Researcher: The target is a DUF1934 domain-containing protein from Bacillota, possibly just one domain of it. Its binding site is mostly strands, with adjoining loops. The starting design is a 65-residue minibinder with two helices.

Target: MEGNVKVHVESRTRLPDMEDVLHFRGSGTLERTPSGWQLRYQARSDEDGSLMTSELWLEDCGCVTLRSGNSYRMRLDPAAPTALHLPTEEGVLALDVAAHELLWELEQEEQGHITLDYSLHMGQTPVSALTVRLELYQE

Starting binder: MKTPEEKRKEQKEKIKKDLKKLLKEYKKKKKEAEKNGDSEELEKLFKELIKILALYVLFLIYFPN

Predicted starting complex, target first:
């Protein structure tokens, strides 16, 4: 699957006291690269209409790089923890990113699937766990 | 009258301000607890920090721009 795609995104965030689920719908482009896949898309939240612009780099080796708008960029590596640096008005917060399951099926002609399952930690303590599921449909 | 975009921008700024205030209060309480050697208070404060960070992660997901 390559070219213009419709994108449906479910982002599930699990916190110590609660869980939040967001759904986004939009469109973008899926490109095969020498080392994997690149998805660029824009989508609006079903819940409040907020616009998200995102880019995913899916490497054949199994790593993922995610860029969310201009706010953050992180690398997901199933073999080793990575770091996420979050700028705040009170300084930069560093979180450890633990990737649990990074899967995608994009070779089919009409429909593709991406699952990113990861958690954010401060030291040994979980801050949140995220499951992001994308369904792609060829336009 | 405020447009939907203006309302969203105001909500974003309010949440950002609230998160900043929570983090400042955490830093102040942590300094005092460290000065007093209050390990029980430090453990409680760390749990509060985890909640603040979780809210900040949600904020970035809701307001990525």
């Amino acid at each position: 699957m390559e070219g213009n795609v419709k994108v449906h995104v479910e982002s599930r965030t699990r916190l110590p006291d609660m869980e939040d689920v967001l759904h986004f719908r939009g469109s973008g482009t899926l490109e095969r690269t020498p080392s994997g896949w690149q998805l660029r898309y824009q989508a609006r939240s079903d819940e409040d209409g907020s616009l998200m612009t995102s880019e995913l780099w899916l490497e054949d080796c199994g790593c993922v790089t995610l860029r969310s708008g201009n706010s953050y960029r992180m690398r997901l590596d199933p073999a080793a923890p990575t770091a996420l640096h979050l700028p705040t008005e009170e300084g930069v917060l560093a979180l450890d990113v633990a990737a649990h399951e990074l899967l995608w099926e994009l070779e089919q002609e009409e429909q593709g699937h991406i699952t990113l399952d990861y958690s954010l930690h401060m030291g040994q303590t979980p801050v949140s766990a995220l499951t992001v599921r994308l369904e792609l449909y060829q336009e | 009258m405020k447009t939907p975009e203006e309302k969203r921008k105001e909500q974003k700024e309010k949440i950002k301000k609230d998160l900043k205030k929570l983090l400042k209060e955490y830093k102040k309480k942590k300094k005092e607890a460290e000065k007093n050697g209050d390990s029980e208070e430090l453990e409680k404060l760390f749990k509060e920090l985890i909640k603040i960070l979780a809210l900040y992660v949600l904020f970035l997901i809701y307001f990525p721009n």

Modeller: Structures and binding changes alike come from a model's predictions for each variant, not from measurement. Each design is compared with the baseline, the best so far.

Researcher: Is this binder improved by L53I, in helix 2?

Modeller: It appears not; predicted binding holds level. Isoleucine keeps leucine's contacts with the target's Leu93, Met122 and Val127 and adds Leu95. This hydrophobic patch seems to accept either shape.

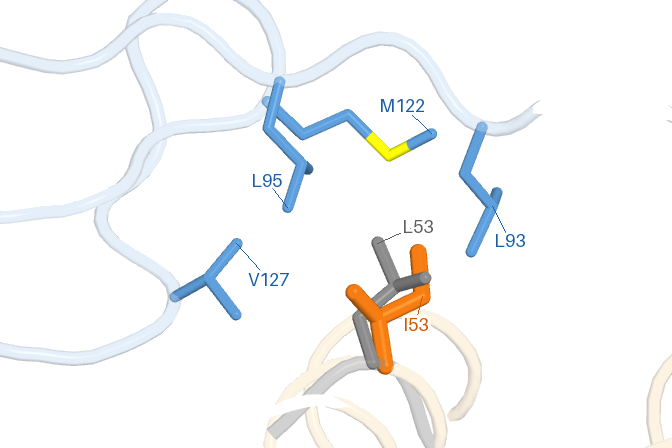
L53I beside target Leu93, Leu95, Met122 and Val127, with the old side chain gray, the new one orange and target residues blue. The close-ups each come from a single predicted structure, whose polar contacts are dashed; a bond that most other predictions lack is treated as absent in the text.

Researcher: Does K24F, in helix 1, give the target a stronger partner?

Modeller: No, an equivalent one is predicted. Lysine rests against the target's Glu90. The phenylalanine design cannot be placed reliably, so its contacts are unknown.

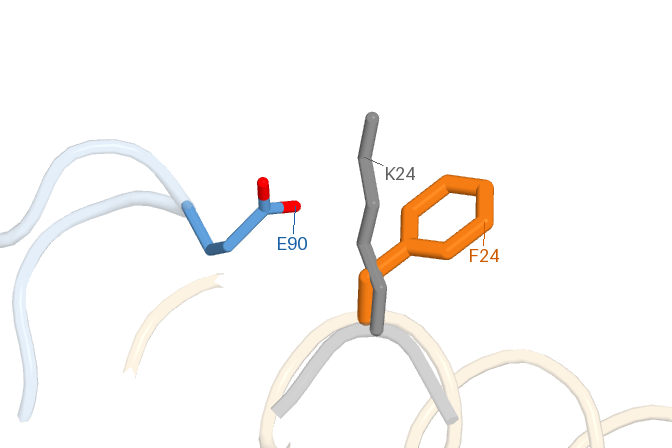
K24F with target Glu90.

Researcher: How does K24Y change binding?

Modeller: It leaves predicted binding as is. Tyrosine only grazes the target's Glu90, suggesting that lysine's packing there contributes little.

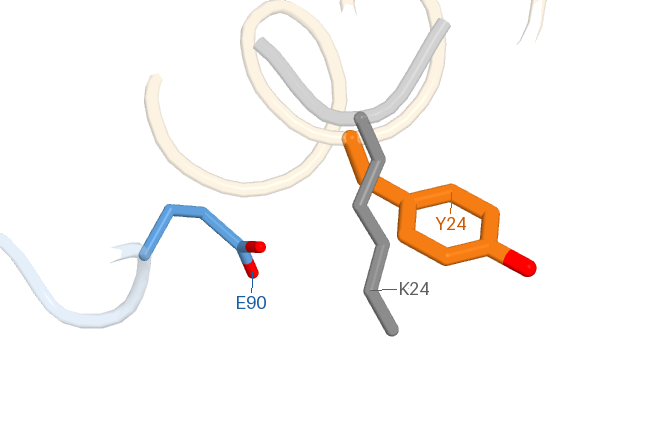
K24Y with target Glu90.

Researcher: Is Y62N, at the end of helix 2, enhancing, neutral or detrimental for affinity?

Modeller: Strongly enhancing, as modelled. Tyrosine hydrogen-bonds to the target's Asp20 and packs against Leu22. Asparagine keeps Leu22, adds Phe24 and hydrogen-bonds to Ser11 instead. A short polar side chain probably fits these strands better. This design becomes the baseline.

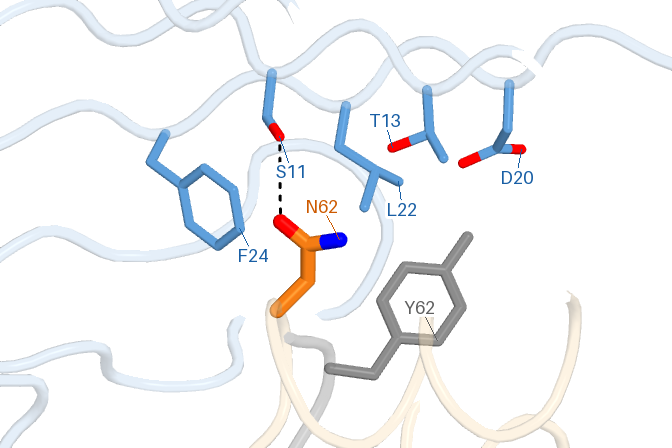
Y62N among target Ser11, Thr13, Asp20, Leu22 and Phe24.

Researcher: Could A54L, in helix 2, weaken the interaction?

Modeller: Yes, a large loss is predicted. Alanine sits against the target's Val127. Leucine may be too bulky there, but this design has no dependable pose to confirm that.

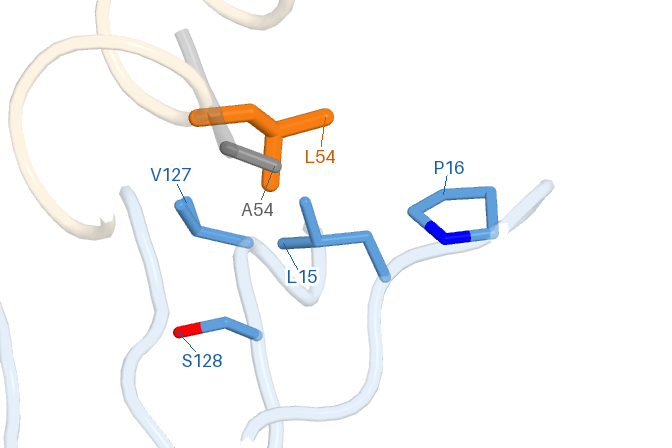
A54L near target Leu15, Pro16, Val127 and Ser128.

Researcher: Is the binder improved by L53F?

Modeller: It appears not; computed binding stays similar. Phenylalanine retains the target's Leu93 and Val127 and also reaches Leu95 and Met122. As with isoleucine, extra hydrophobic contact brings no evident benefit.

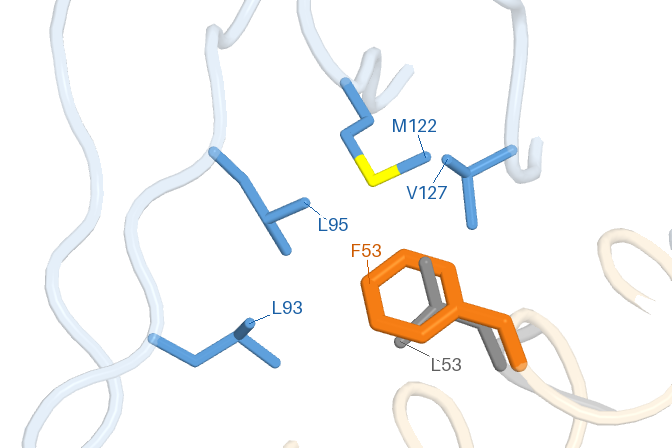
L53F beside target Leu93, Leu95, Met122 and Val127.

Researcher: Does N62K make a stronger partner than the baseline?

Modeller: No, a much weaker one is predicted. Lysine keeps the target's Leu22 but loses Phe24 and the Ser11 hydrogen bond, perhaps because it is too long. The salt bridge from binder Lys51 to target Asp17 also disappears.

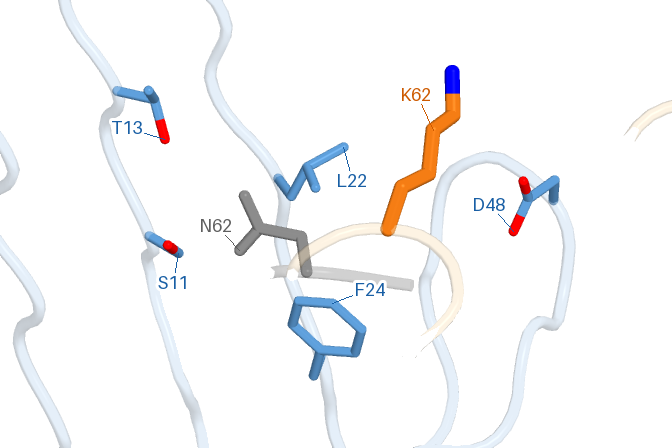
N62K among target Ser11, Thr13, Leu22, Phe24 and Asp48.

Researcher: What does L58T, in helix 2, do to binding?

Modeller: It leaves modelled binding about the same. Leucine touches the target's Thr13, Leu15 and Asp20, while the smaller threonine reaches only Thr13. The other two contacts seem dispensable.

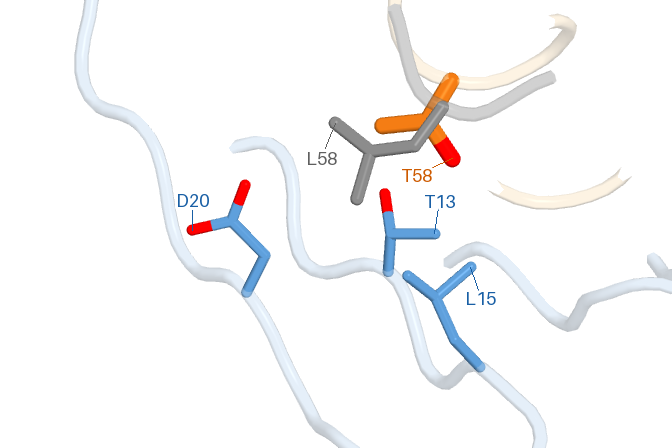
L58T beside target Thr13, Leu15 and Asp20.

Researcher: How would you classify N62E?

Modeller: Detrimental to predicted affinity. Glutamate keeps the target's Leu22, gives up Ser11 and Phe24, and brings negative charge close to Asp20. Repulsion may contribute, but lysine loses the same contacts and fares worse, so fit probably matters too.

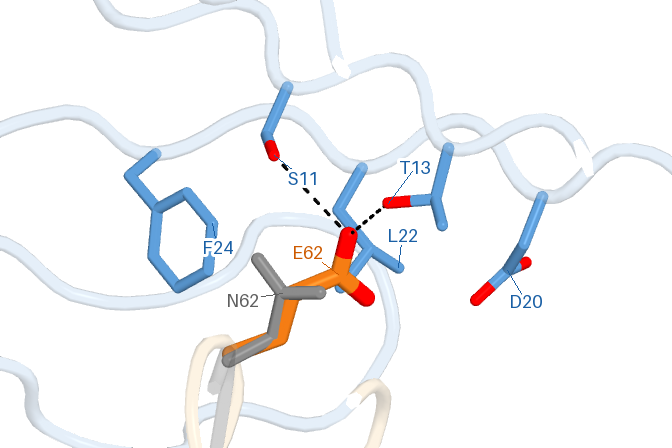
N62E among target Ser11, Thr13, Asp20, Leu22 and Phe24.

Researcher: Could E5D, early in helix 1, weaken the interaction?

Modeller: Unlikely; it is expected to strengthen it. Glutamate merely brushes the target's Asp48. Aspartate forms a salt bridge with target Arg44 and a hydrogen bond to the Leu51 backbone. The shorter side chain apparently positions the same charge better. E5D joins Y62N in the baseline.

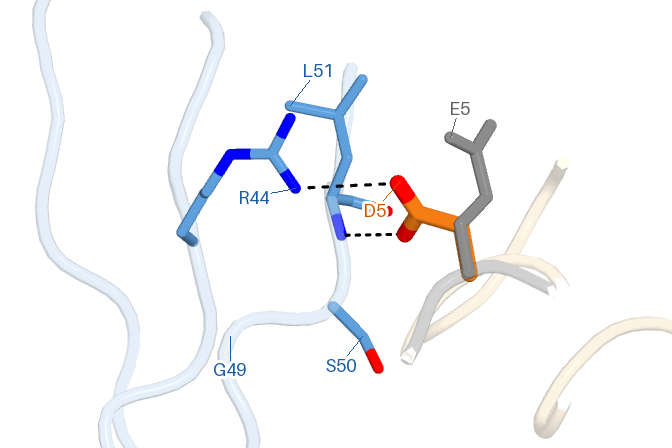
E5D near target Arg44, Gly49, Ser50 and Leu51, with the old binder overlaid on the new pose.

Researcher: Is the binder improved by K51W, in helix 2?

Modeller: It appears not; predicted binding worsens sharply. Lysine packs against the target's Pro16 and pairs with Asp17. Tryptophan cannot form that salt bridge, a plausible cause, though this design's pose is too uncertain to tell.

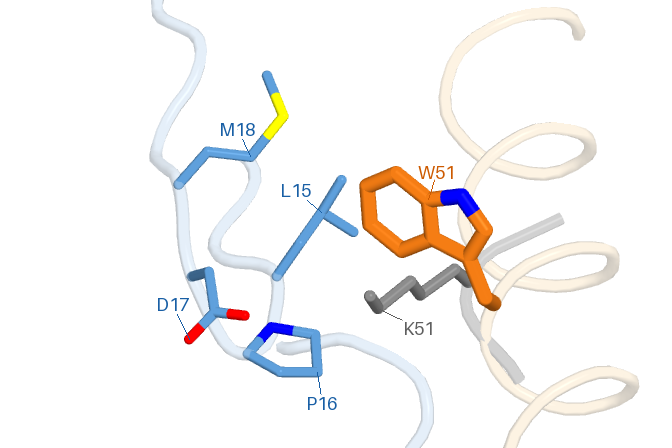
K51W near target Leu15, Pro16, Asp17 and Met18.

Researcher: Does N62Q give the target a stronger partner?

Modeller: No, a far weaker one, as computed. Glutamine makes no lasting target contact, losing Ser11, Leu22 and Phe24. It has asparagine's amide with one more methylene, so reach seems critical.

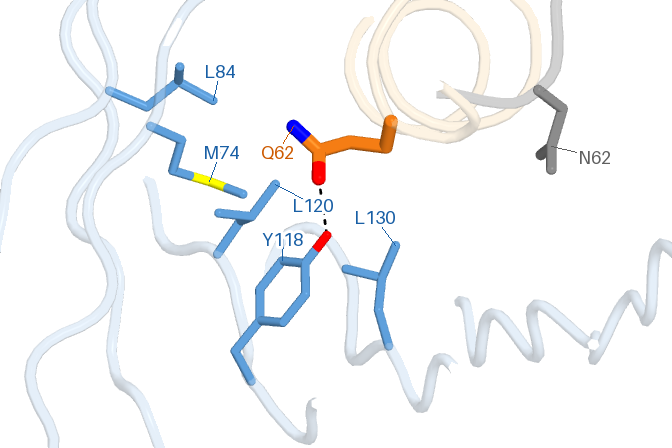
N62Q with target Met74, Leu84, Tyr118, Leu120 and Leu130, with the old binder overlaid on the new pose.

Researcher: How does L23Y, in helix 1, change binding?

Modeller: It erodes predicted binding severely. Leucine touches the target's Glu90 and Leu93, whereas tyrosine keeps only Glu90. The larger, more polar ring may be unable to settle against hydrophobic Leu93.

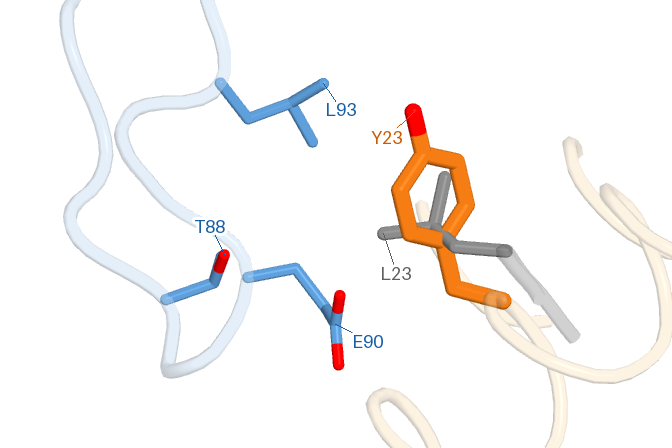
L23Y beside target Thr88, Glu90 and Leu93.

Researcher: Is V57L, in helix 2, enhancing, neutral or detrimental?

Modeller: Neutral for predicted affinity. Both side chains pack against the target's Leu120, and leucine trades Leu86 for Leu95. One hydrophobic contact seemingly substitutes for another.

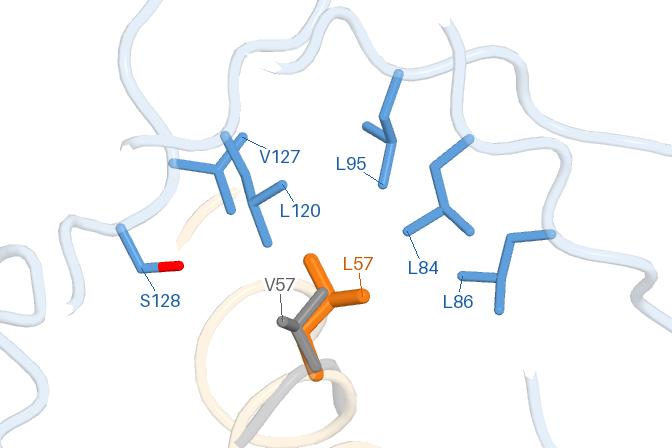
V57L among target Leu84, Leu86, Leu95, Leu120, Val127 and Ser128.

Researcher: Could K20N, in helix 1, weaken the interaction?

Modeller: Unlikely; the prediction is that it strengthens it. Lysine touches the target's Glu90 and forms a salt bridge with Glu89. Asparagine gives up both, but still packs against Glu89 and hydrogen-bonds to its backbone. That may hold the loop more precisely than a flexible charge pair. Binder Glu13 also no longer sits near the like-charged Glu89. K20N enters the baseline.

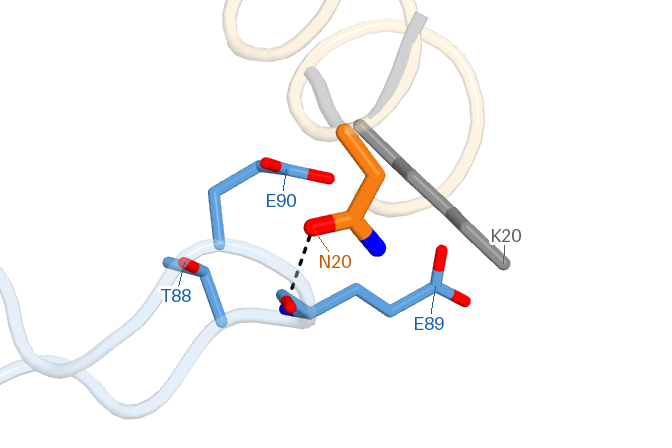
K20N beside target Thr88, Glu89 and Glu90.

Researcher: Is the binder improved by A54K?

Modeller: It appears not; modelled binding worsens. Alanine now touches the target's Pro16 and Val127, while lysine meets only Leu15. Binder Lys51 also loses Pro16 and its Asp17 salt bridge. Together with the leucine result, this suggests little room here.

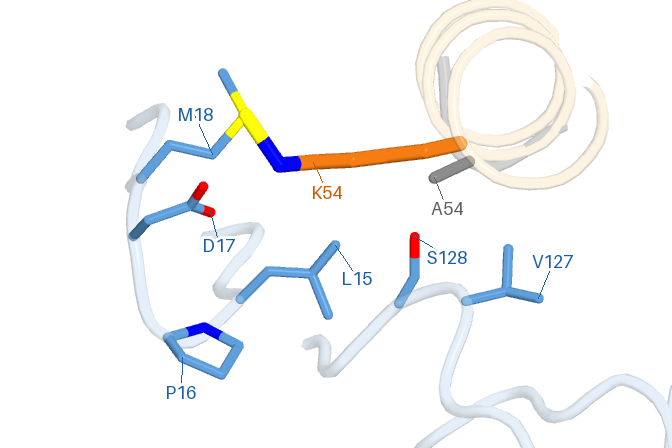
A54K near target Leu15, Pro16, Asp17, Met18, Val127 and Ser128.

Researcher: Does R8Y, in helix 1, make a stronger partner?

Modeller: No, a weaker one is expected. Arginine forms a salt bridge with the target's Asp48. Tyrosine hydrogen-bonds to Asp48 and packs against it and Ser50, which apparently cannot replace the charge pair. Binder Asn62 also loses target Phe24. The baseline stands.

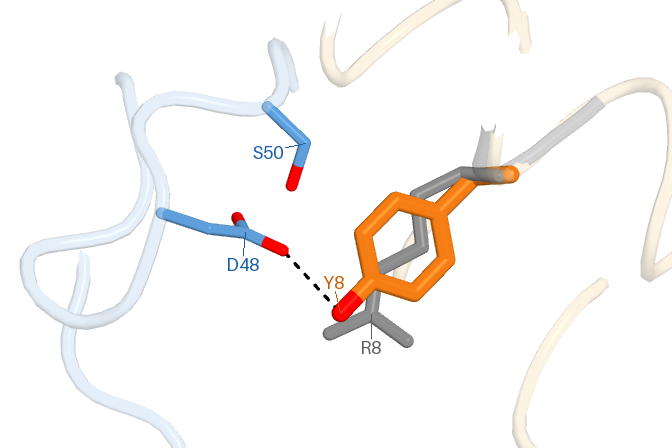
R8Y beside target Asp48 and Ser50.

Researcher: Which design is best overall?

Modeller: The one carrying Y62N, E5D and K20N. It is predicted to bind far better than the start, with a confidently modelled interface.

Final binder: MKTPDEKRKEQKEKIKKDLNKLLKEYKKKKKEAEKNGDSEELEKLFKELIKILALYVLFLINFPN

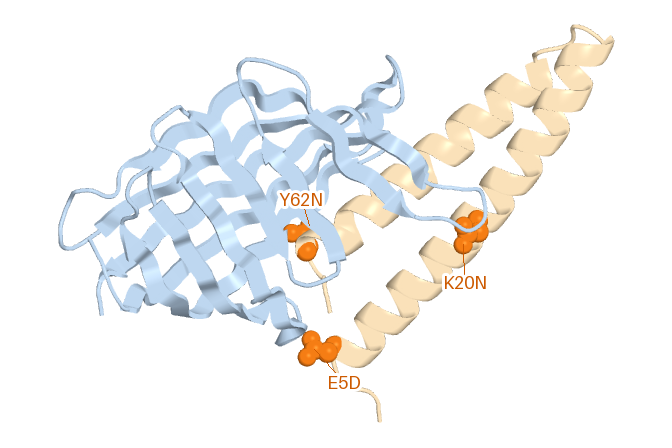
The final complex, with the target pale blue, the binder pale orange and side chains that differ from the start as orange spheres.

Researcher: What does this target want from a binder?

Modeller: The predictions favor short polar side chains at three binder positions: Asn62 against target Ser11, Leu22 and Phe24; Asp5 against Arg44 and the Leu51 backbone; and Asn20 against the Glu89 backbone. They also favor keeping binder Arg8 and Lys51 positive, opposite target Asp48 and Asp17.

For hydrophobic packing, they favor binder Leu23 against target Leu93, and a small Ala54 against Pro16 and Val127. Binder positions 53 and 57 accept the other hydrophobic residues tried, while 24 tolerates aromatics and 58 threonine, all without gain. The edits to avoid, on these predictions, put longer or charged side chains at 62, bulk at 54, or aromatics at 8, 23 and 51.